A binder for this site has to satisfy two kinds of chemistry at once. The target, a DUF6894 domain-containing protein from Methylobacterium soli, presents oily side chains from its strands and helices, with charged and polar groups close beside them. Covering the first kind is generally favorable, while covering the second is costly unless they are given partners.

The target sequence is: MPRYTFTVVFGTEAVEQPFVRSLGDADAAWQAARVMIRELMTATADARLISAAMIVTDAAGEIVFELPFAEVMT

The starting binder, a nanobody, is: DVQLVESGGGSVQAGGSLRLSCAASGRTSDILQVAWFRQAPGKEREFVVAIVLMIGSKSYADSVKGRFTISVDNAKDTVYLQMNSLKPEDTAVYYCAAELLQLDDDDELVYWGLGTQVTVSS

Predicted complex (target, then binder):
């Protein structure tokens, strides 16, 4: 299964601990990113998350997509 | 499943320092958040500190702010609690807990270690 890396960025700064998942395809990675964003927004009141984005890369390091936190609504 | 093993507890005089470790194994890539709790004899378990791993956001109980510091070594799947300026009221069993990211419904989302004793004498 393809491996995807999920990284949260605040502007141009990436945080230290990306999540890594093996998922069937990029659509599965997009769905997982949405769940991760919702869980993060529930776990903390960190104001930086309003302007944050999740960048998902493949095993070669190529960007598959970028998903702003603001676009994920409950 | 996630297993958590605490270490680094012991006895120290007031004003001293200890560093606790919480080593995680198993589904460590699923961990959203790690927290330290403590429980003194005859008291309820109380929150000490937490870190949301993916973003490094930290929360401290007021009673430990400025004295305790949480940190992470991702290469070792280990979370540390540096405890400085210890007081007798810090005496307790310290537990680490891991909350997992829920990508699917259901089961146990929170896992606990067995605890490590910290004793601070006057």
């Amino acid at each position: 299964m393809p491996r995807y890396t999920f990284t949260v960025v605040f502007g141009t700064e990436a945080v230290e601990q990306p999540f890594v998942r093996s998922l069937g395809d990029a659509d599965a990675a997009w769905q997982a990113a949405r769940v991760m964003i919702r869980e993060l927004m529930t776990a903390t009141a960190d104001a930086r998350l309003i302007s944050a984005a999740m960048i998902v890369t493949d095993a070669a390091g190529e960007i598959v997509f970028e998903l702003p936190f603001a676009e994920v609504m409950t | 499943d996630v297993q958590l093993v605490e270490s680094g507890g012991g006895s120290v005089q007031a004003g001293g320092s200890l560093r606790l470790s919480c080593a995680a194994s198993g589904r460590t890539s699923d961990i959203l958040q790690v927290a330290w709790f403590r429980q003194a004899p005859g008291k309820e378990r109380e929150f000490v500190v937490a870190i949301v791993l993916m973003i490094g956001s930290k929360s401290y109980a007021d009673s430990v702010k400025g004295r305790f510091t949480i940190s992470v070594d991702n290469a070792k799947d280990t979370v540390y609690l540096q405890m400085n300026s210890l007081k007798p009221e810090d005496t307790a069993v310290y537990y680490c807990a891991a909350e997992l990211l829920q990508l699917d419904d259901d089961d146990e989302l929170v896992y606990w270690g067995l605890g490590t004793q910290v004793t601070v004498s006057s």

Residues are numbered sequentially along each chain, with no antibody numbering scheme. Every structure and binding outcome here comes from computation, and none from experiment.

In the starting model, the binder's CDR2 loop rests Met54 and Ile55 on the target's hydrophobic residues. CDR1 contributes Asp30 and Leu32, and CDR3 contributes Leu101 and Leu103. This design is the baseline, and it is replaced whenever a variant ranks higher.

The first step, Ile55→Arg + Ser57→Arg + Leu101→Tyr + Leu103→Ser, ranks far lower. In the baseline, Ile55 lies against the target's Val8, Phe10 and Leu49, Ser57 hydrogen-bonds to Thr44, and the two leucines cover nonpolar surface. The variant has no reliable modelled pose, so its contacts are unknown. Charging a hydrophobic contact is a plausible cause, but four simultaneous changes cannot be separated.

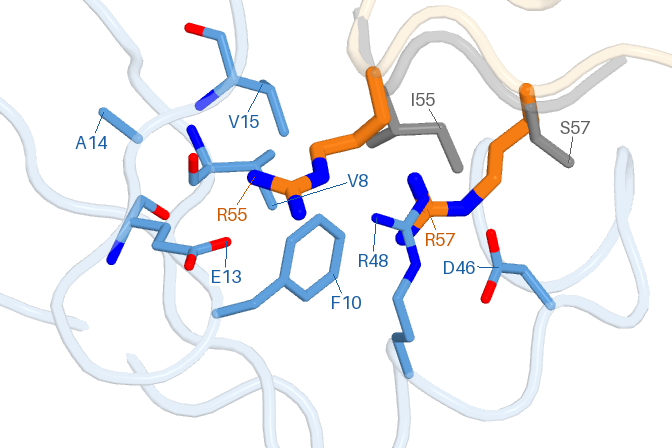
Ile55→Arg and Ser57→Arg are overlaid on the earlier pose near the target's Val8, Phe10, Asp46 and Arg48, with old side chains gray, new ones orange and target residues blue. Throughout, dashed lines are the polar contacts of just the one model drawn; the text follows the consensus of the predictions, so the two can differ.

Leu101→Gly is predicted to impair binding. This CDR3 leucine touches the target's Phe19, Met36 and Glu39, and without it the binder cannot be placed with confidence. Glycine has no side chain and loosens the backbone, so lost packing and added flexibility may both contribute.

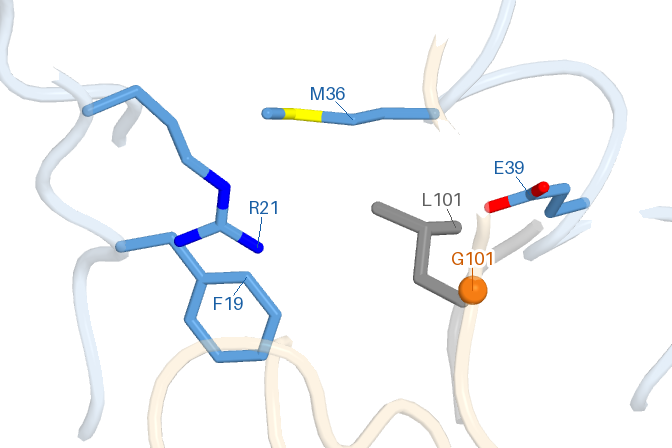
Leu101→Gly is shown with the target's Phe19, Arg21, Met36 and Glu39.

Asp30→Tyr + Met54→Phe also ranks lower, with an uncertain pose. Asp30 had formed a salt bridge with the target's Arg21, while the binder's Met54 had nestled among the target's Phe6, Val8, Phe19, Leu40 and its own Met54. A rigid ring may fit that pocket less well than a flexible chain, though the change at position 30 could share the blame.

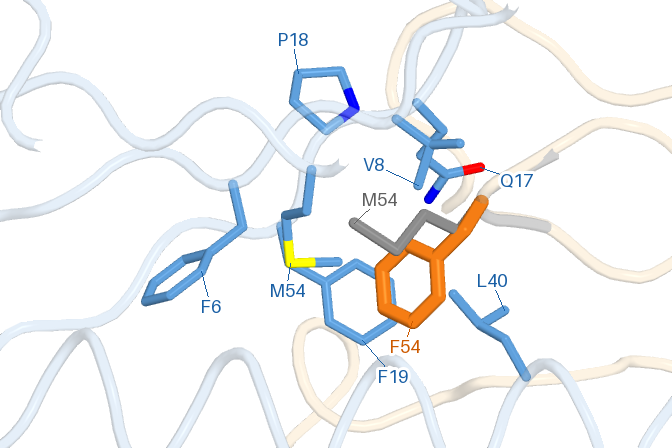
Met54→Phe is overlaid on the earlier pose among the target's Phe6, Val8, Phe19, Leu40 and Met54.

With Val52→Met + Met54→Ile, predicted binding is again impaired, and no dependable pose emerges. Val52 only grazes the target's Leu40, Ala43 and Thr44, and a longer residue might crowd them. Isoleucine keeps position 54 hydrophobic but branches near the backbone and has less reach. Either change could be responsible.

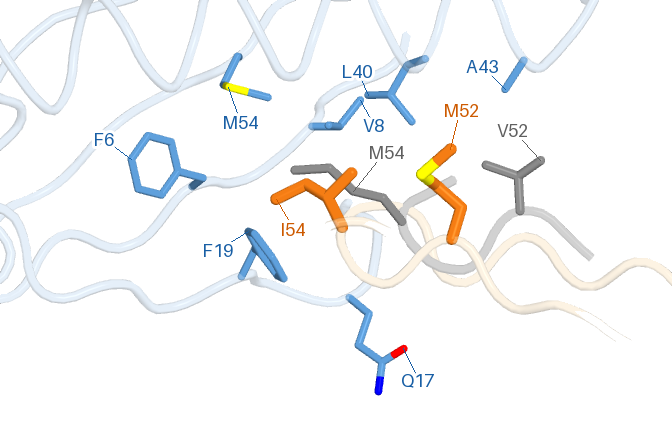
Met54→Ile and Val52→Met are shown near the target's Phe6, Val8, Phe19, Leu40 and Ala43.

Ser29→Phe + Leu53→Pro leaves the ranking essentially unchanged. Ser29 in CDR1 brushes the target's Phe19, and the new ring extends that light contact to Val20 and Arg21. In CDR2, proline settles against the target's Gln17, which leucine had scarcely reached. These modest additions bring no evident gain, and the baseline stays.

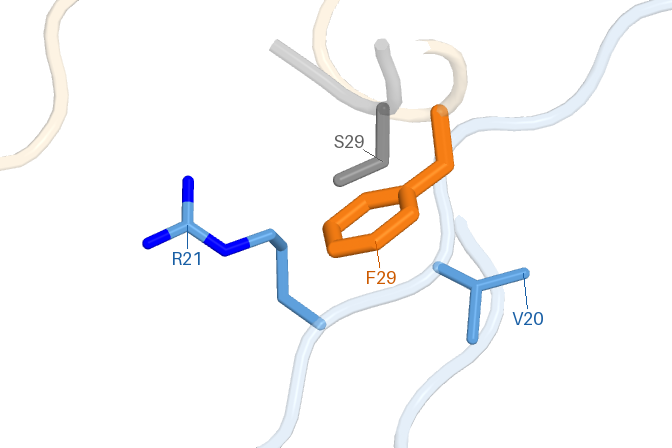
Ser29→Phe is shown beside the target's Val20 and Arg21.

Asp30→Glu + Val52→Asn + Ser57→Val + Leu101→Gly falls far lower in the ranking and yields no trustworthy pose. It repeats the removal of Leu101, unfavorable by itself, and takes away the hydroxyl that bonded to the target's Thr44. The larger drop suggests that the other three substitutions add some cost, without showing which.

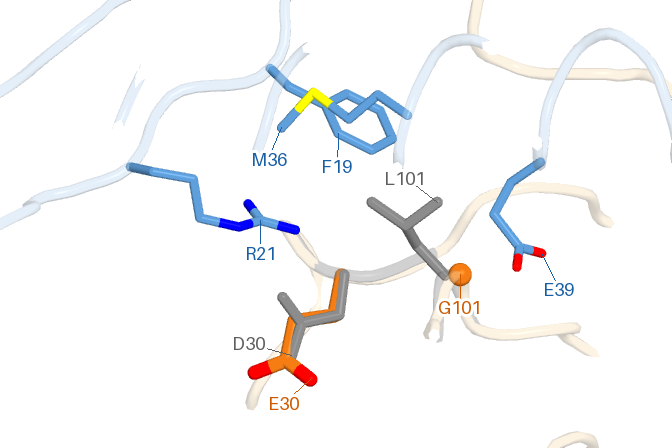
Leu101→Gly and Asp30→Glu are overlaid on the earlier pose near the target's Phe19, Arg21, Met36 and Glu39.

Ser29→Ile + Leu32→Tyr + Ile55→Gln + Leu101→Arg is predicted to impair binding severely, and its placement is unresolved. Three nonpolar contacts change together: Leu32, which rested on the target's Leu40, becomes a bulky phenol, Ile55 an amide and Leu101 a cation. Poorly matched polarity is a reasonable explanation for the group as a whole.

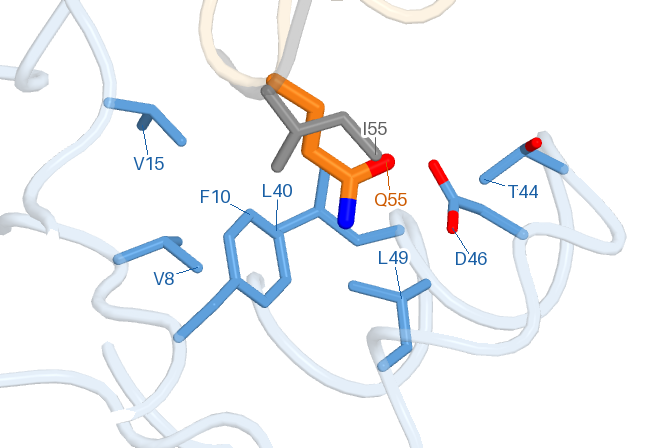
Ile55→Gln is overlaid on the earlier pose near the target's Val8, Phe10, Leu40 and Leu49.

Leu101→Asp, on its own, ranks far lower, a steeper fall than with glycine. The model offers no credible pose, but the old contacts suggest why. A carboxylate here would face the target's nonpolar Phe19 and Met36 and lie near negatively charged Glu39, probably adding repulsion to the loss of packing.

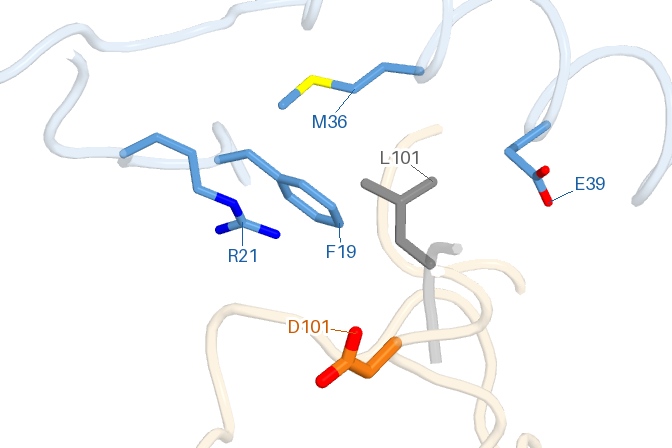
Leu101→Asp is overlaid on the earlier pose beside the target's Phe19, Arg21, Met36 and Glu39.

Ile55→Arg alone is predicted to impair binding greatly, again leaving the pose in doubt. The target's Val8, Phe10 and Leu49 offer nothing to compensate a buried charge, and its Arg48, which bonds to the backbone of Ile55, is itself positive. This substitution could by itself account for the drop in the first step.

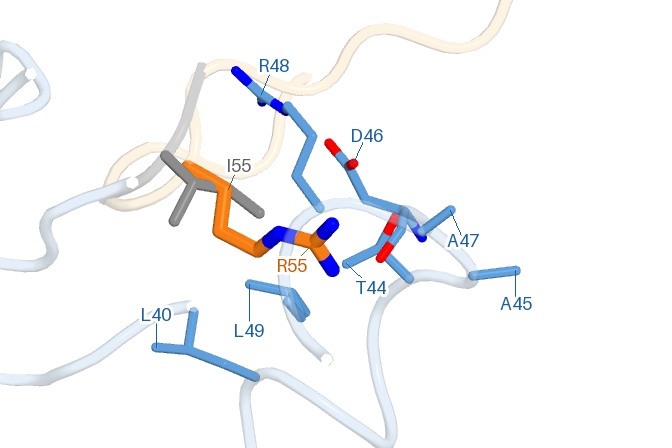
Ile55→Arg is overlaid on the earlier pose near the target's Leu40, Asp46, Arg48 and Leu49.

Ser29→Phe by itself ranks level with the baseline. The ring only skims the target's Phe19 and Val20. Hydrophobic bulk generally helps when it becomes buried, and this side chain appears to stay at the rim.

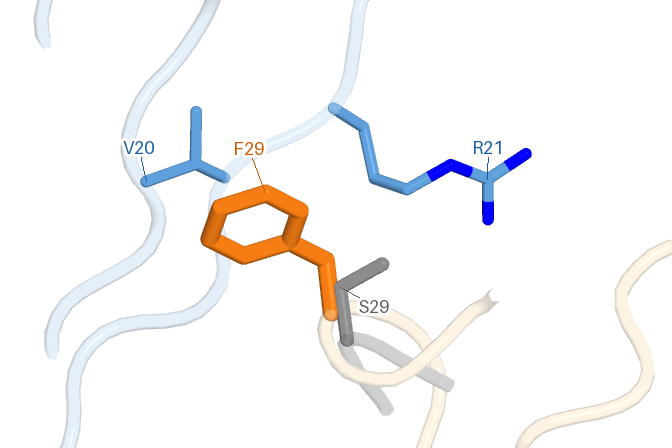
Ser29→Phe is drawn with the target's Val20 and Arg21.

Ile55→Val makes no appreciable difference to predicted binding. Although one carbon smaller, valine keeps the contacts with the target's Val8, Phe10 and Leu49 and adds Leu40, while the backbone bond to Arg48 drops out. Nearby, the binder's Val52 now lies against Thr44, and Ser57 switches its hydrogen bond from Thr44 to Asp46. Position 55 seems to tolerate a small change in size far better than a charge. The starting design remains the baseline.

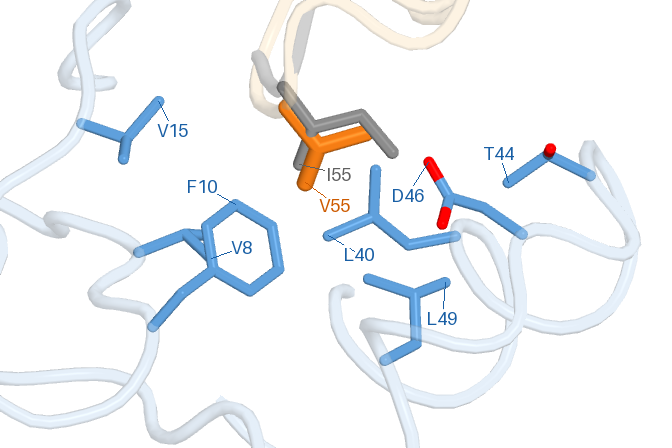
Ile55→Val is shown among the target's Val8, Phe10, Leu40 and Leu49.

Met54→Arg sends the design far lower, with no convincing pose. Arginine is long and flexible like methionine, but its charged tip would enter the pocket lined by the target's Phe6, Val8, Phe19 and Leu40. Stripping water from that charge without supplying a partner is the likely penalty.

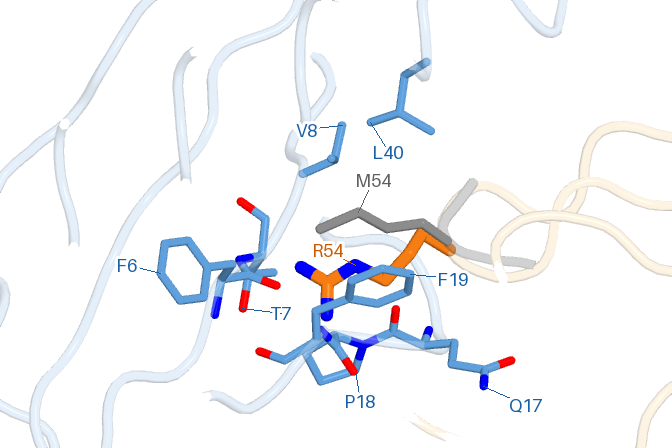
Met54→Arg is overlaid on the earlier pose among the target's Phe6, Val8, Phe19 and Leu40.

Asp30→Gly + Leu103→Asn ranks about the same as the baseline. The salt bridge to the target's Arg21 and the packing on its Val35 both vanish, and neither new residue makes a lasting contact. Both interactions therefore look dispensable, perhaps because they lie at the edge of the interface. Neither substitution is kept.

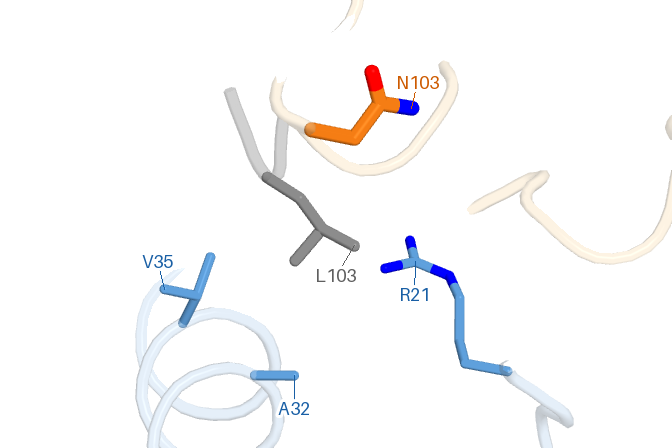
Leu103→Asn is shown near the target's Arg21, Ala32 and Val35.

Ser29→Phe + Gln33→Lys + Leu53→Pro + Ile55→Val is predicted to improve binding, and all four enter the new baseline. Gln33 in CDR1 hardly reached the target's Ala43, whereas lysine lies along it and hydrogen-bonds to its backbone. Phe29 remains peripheral, and Pro53 rests on Gln17. Val55 contacts Val8, Leu40 and Leu49 and retains the backbone bond to Arg48, while the binder's Val52 and Ser57 gain packing on Thr44 and Asp46, respectively. Lys33 is a tempting explanation because the others were neutral earlier, but it is never tested alone, and the benefit may need the combination.

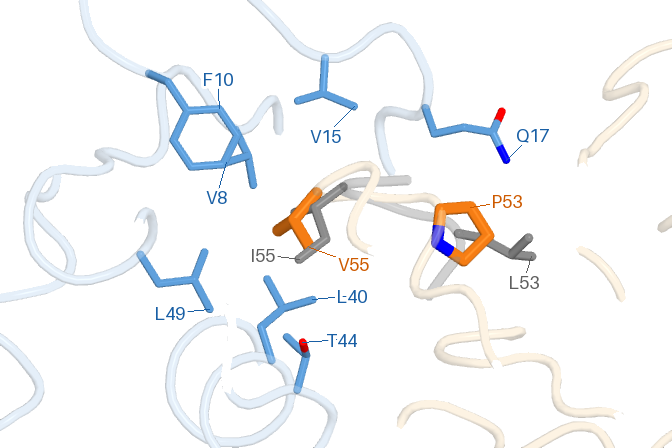
Ile55→Val and Leu53→Pro are shown with the target's Val8, Gln17, Leu40 and Leu49.

Val34→Thr + Glu99→Arg ranks higher still, and both are carried forward. Glu99 in CDR3 had placed a negative charge near the target's Glu39. Arginine turns that apparent repulsion into a salt bridge, hydrogen-bonds to Thr42 and lies against Ala43. The binder's Val55 also trades contact with Val8 for Phe10. Position 34 has no steady contact before or after, so the charge reversal is the likelier cause, although an indirect effect of threonine cannot be excluded.

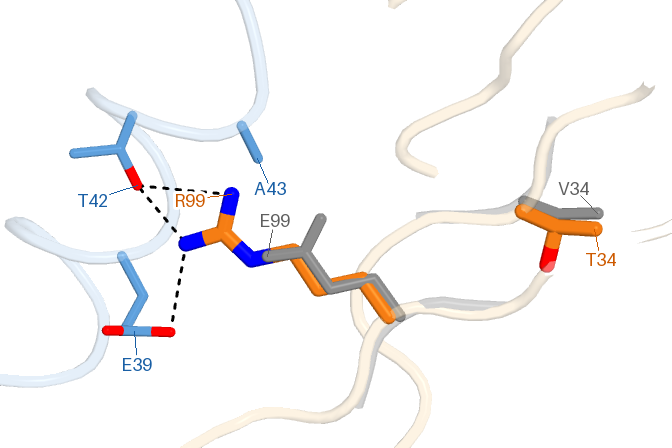
Glu99→Arg and Val34→Thr are shown with the target's Glu39, Thr42 and Ala43.

Gly56→Ala improves predicted binding and joins the baseline. This CDR2 glycine was only loosely in touch with the target's Val15 and Arg48. Alanine sets a methyl group against Val15, and its backbone hydrogen-bonds to Arg48. It may also steady the loop, since it allows fewer conformations than glycine. The gain comes despite some rearrangement: Val55 returns from Phe10 to Val8, Leu32 loses contact with Ala43, and the binder's Met54 no longer reaches the target's Met54.

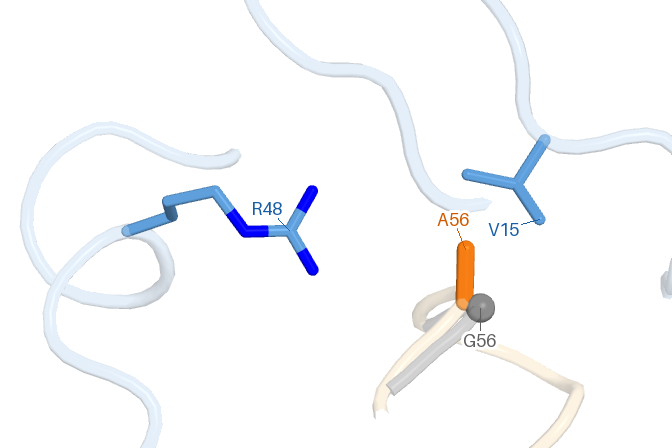
Gly56→Ala is shown beside the target's Val15 and Arg48.

Asp30→Gln + Ile31→Val + Leu32→Phe + Ser59→Thr ranks lower and is not adopted. Gln30 exchanges the salt bridge with the target's Arg21 for backbone bonds to Pro18 and Val20 and packing on Phe19 and Val20. Phe32 keeps Glu39 and Leu40 but shifts from Phe19 to Ala43, while positions 31 and 59 lose their faint contacts. Meanwhile, the binder's Lys33 loses its packing on Ala43 and Arg99 its bonds to Thr42. The larger ring may displace these neighbors, though no variant isolates it.

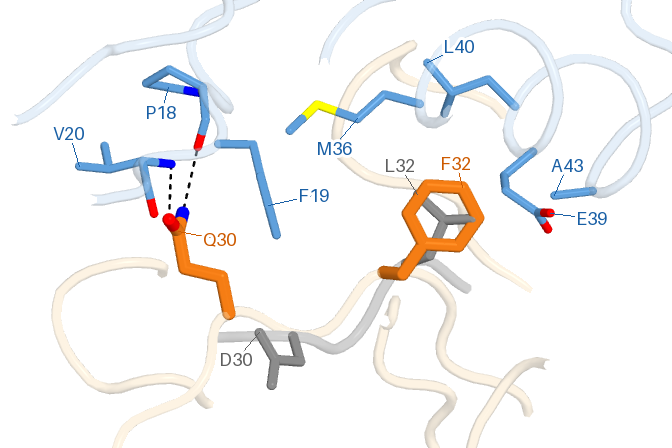
Leu32→Phe and Asp30→Gln are shown with the target's Pro18, Phe19, Val20, Glu39, Leu40 and Ala43.

The best design overall carries Ser29→Phe + Gln33→Lys + Val34→Thr + Leu53→Pro + Ile55→Val + Gly56→Ala + Glu99→Arg. It ranks far higher than the start, and its interface is modelled with confidence.

Its sequence is: DVQLVESGGGSVQAGGSLRLSCAASGRTFDILKTAWFRQAPGKEREFVVAIVPMVASKSYADSVKGRFTISVDNAKDTVYLQMNSLKPEDTAVYYCAARLLQLDDDDELVYWGLGTQVTVSS

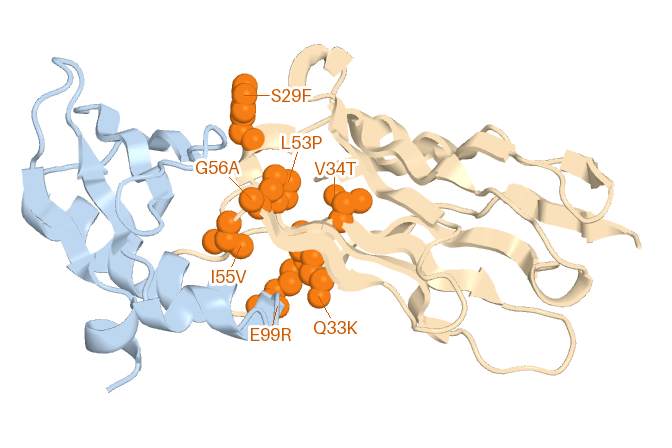
The final complex shows the target in pale blue and the binder in pale orange, with side chains that differ from the start as orange spheres.

The predictions favor a binder that keeps three hydrophobic anchors. These are methionine at position 54, among the target's Phe6, Val8, Phe19 and Leu40; valine or isoleucine at 55, against Val8 and Leu49; and leucine at 101, over Phe19 and Met36. Around them, the favored design has Ala56 meeting the target's Val15 and Arg48, Arg99 pairing with Glu39, and Lys33 reaching the backbone of Ala43, though the last two were tested only alongside other substitutions. Positions 29, 30 and 103 appear more forgiving.

The predictions argue most strongly against arginine at 54 or 55 and aspartate at 101. They also disfavor removing the side chain at 101 and, more tentatively, placing a like charge near the target's Glu39, an aromatic ring at 32, or a differently shaped hydrophobic residue at 54.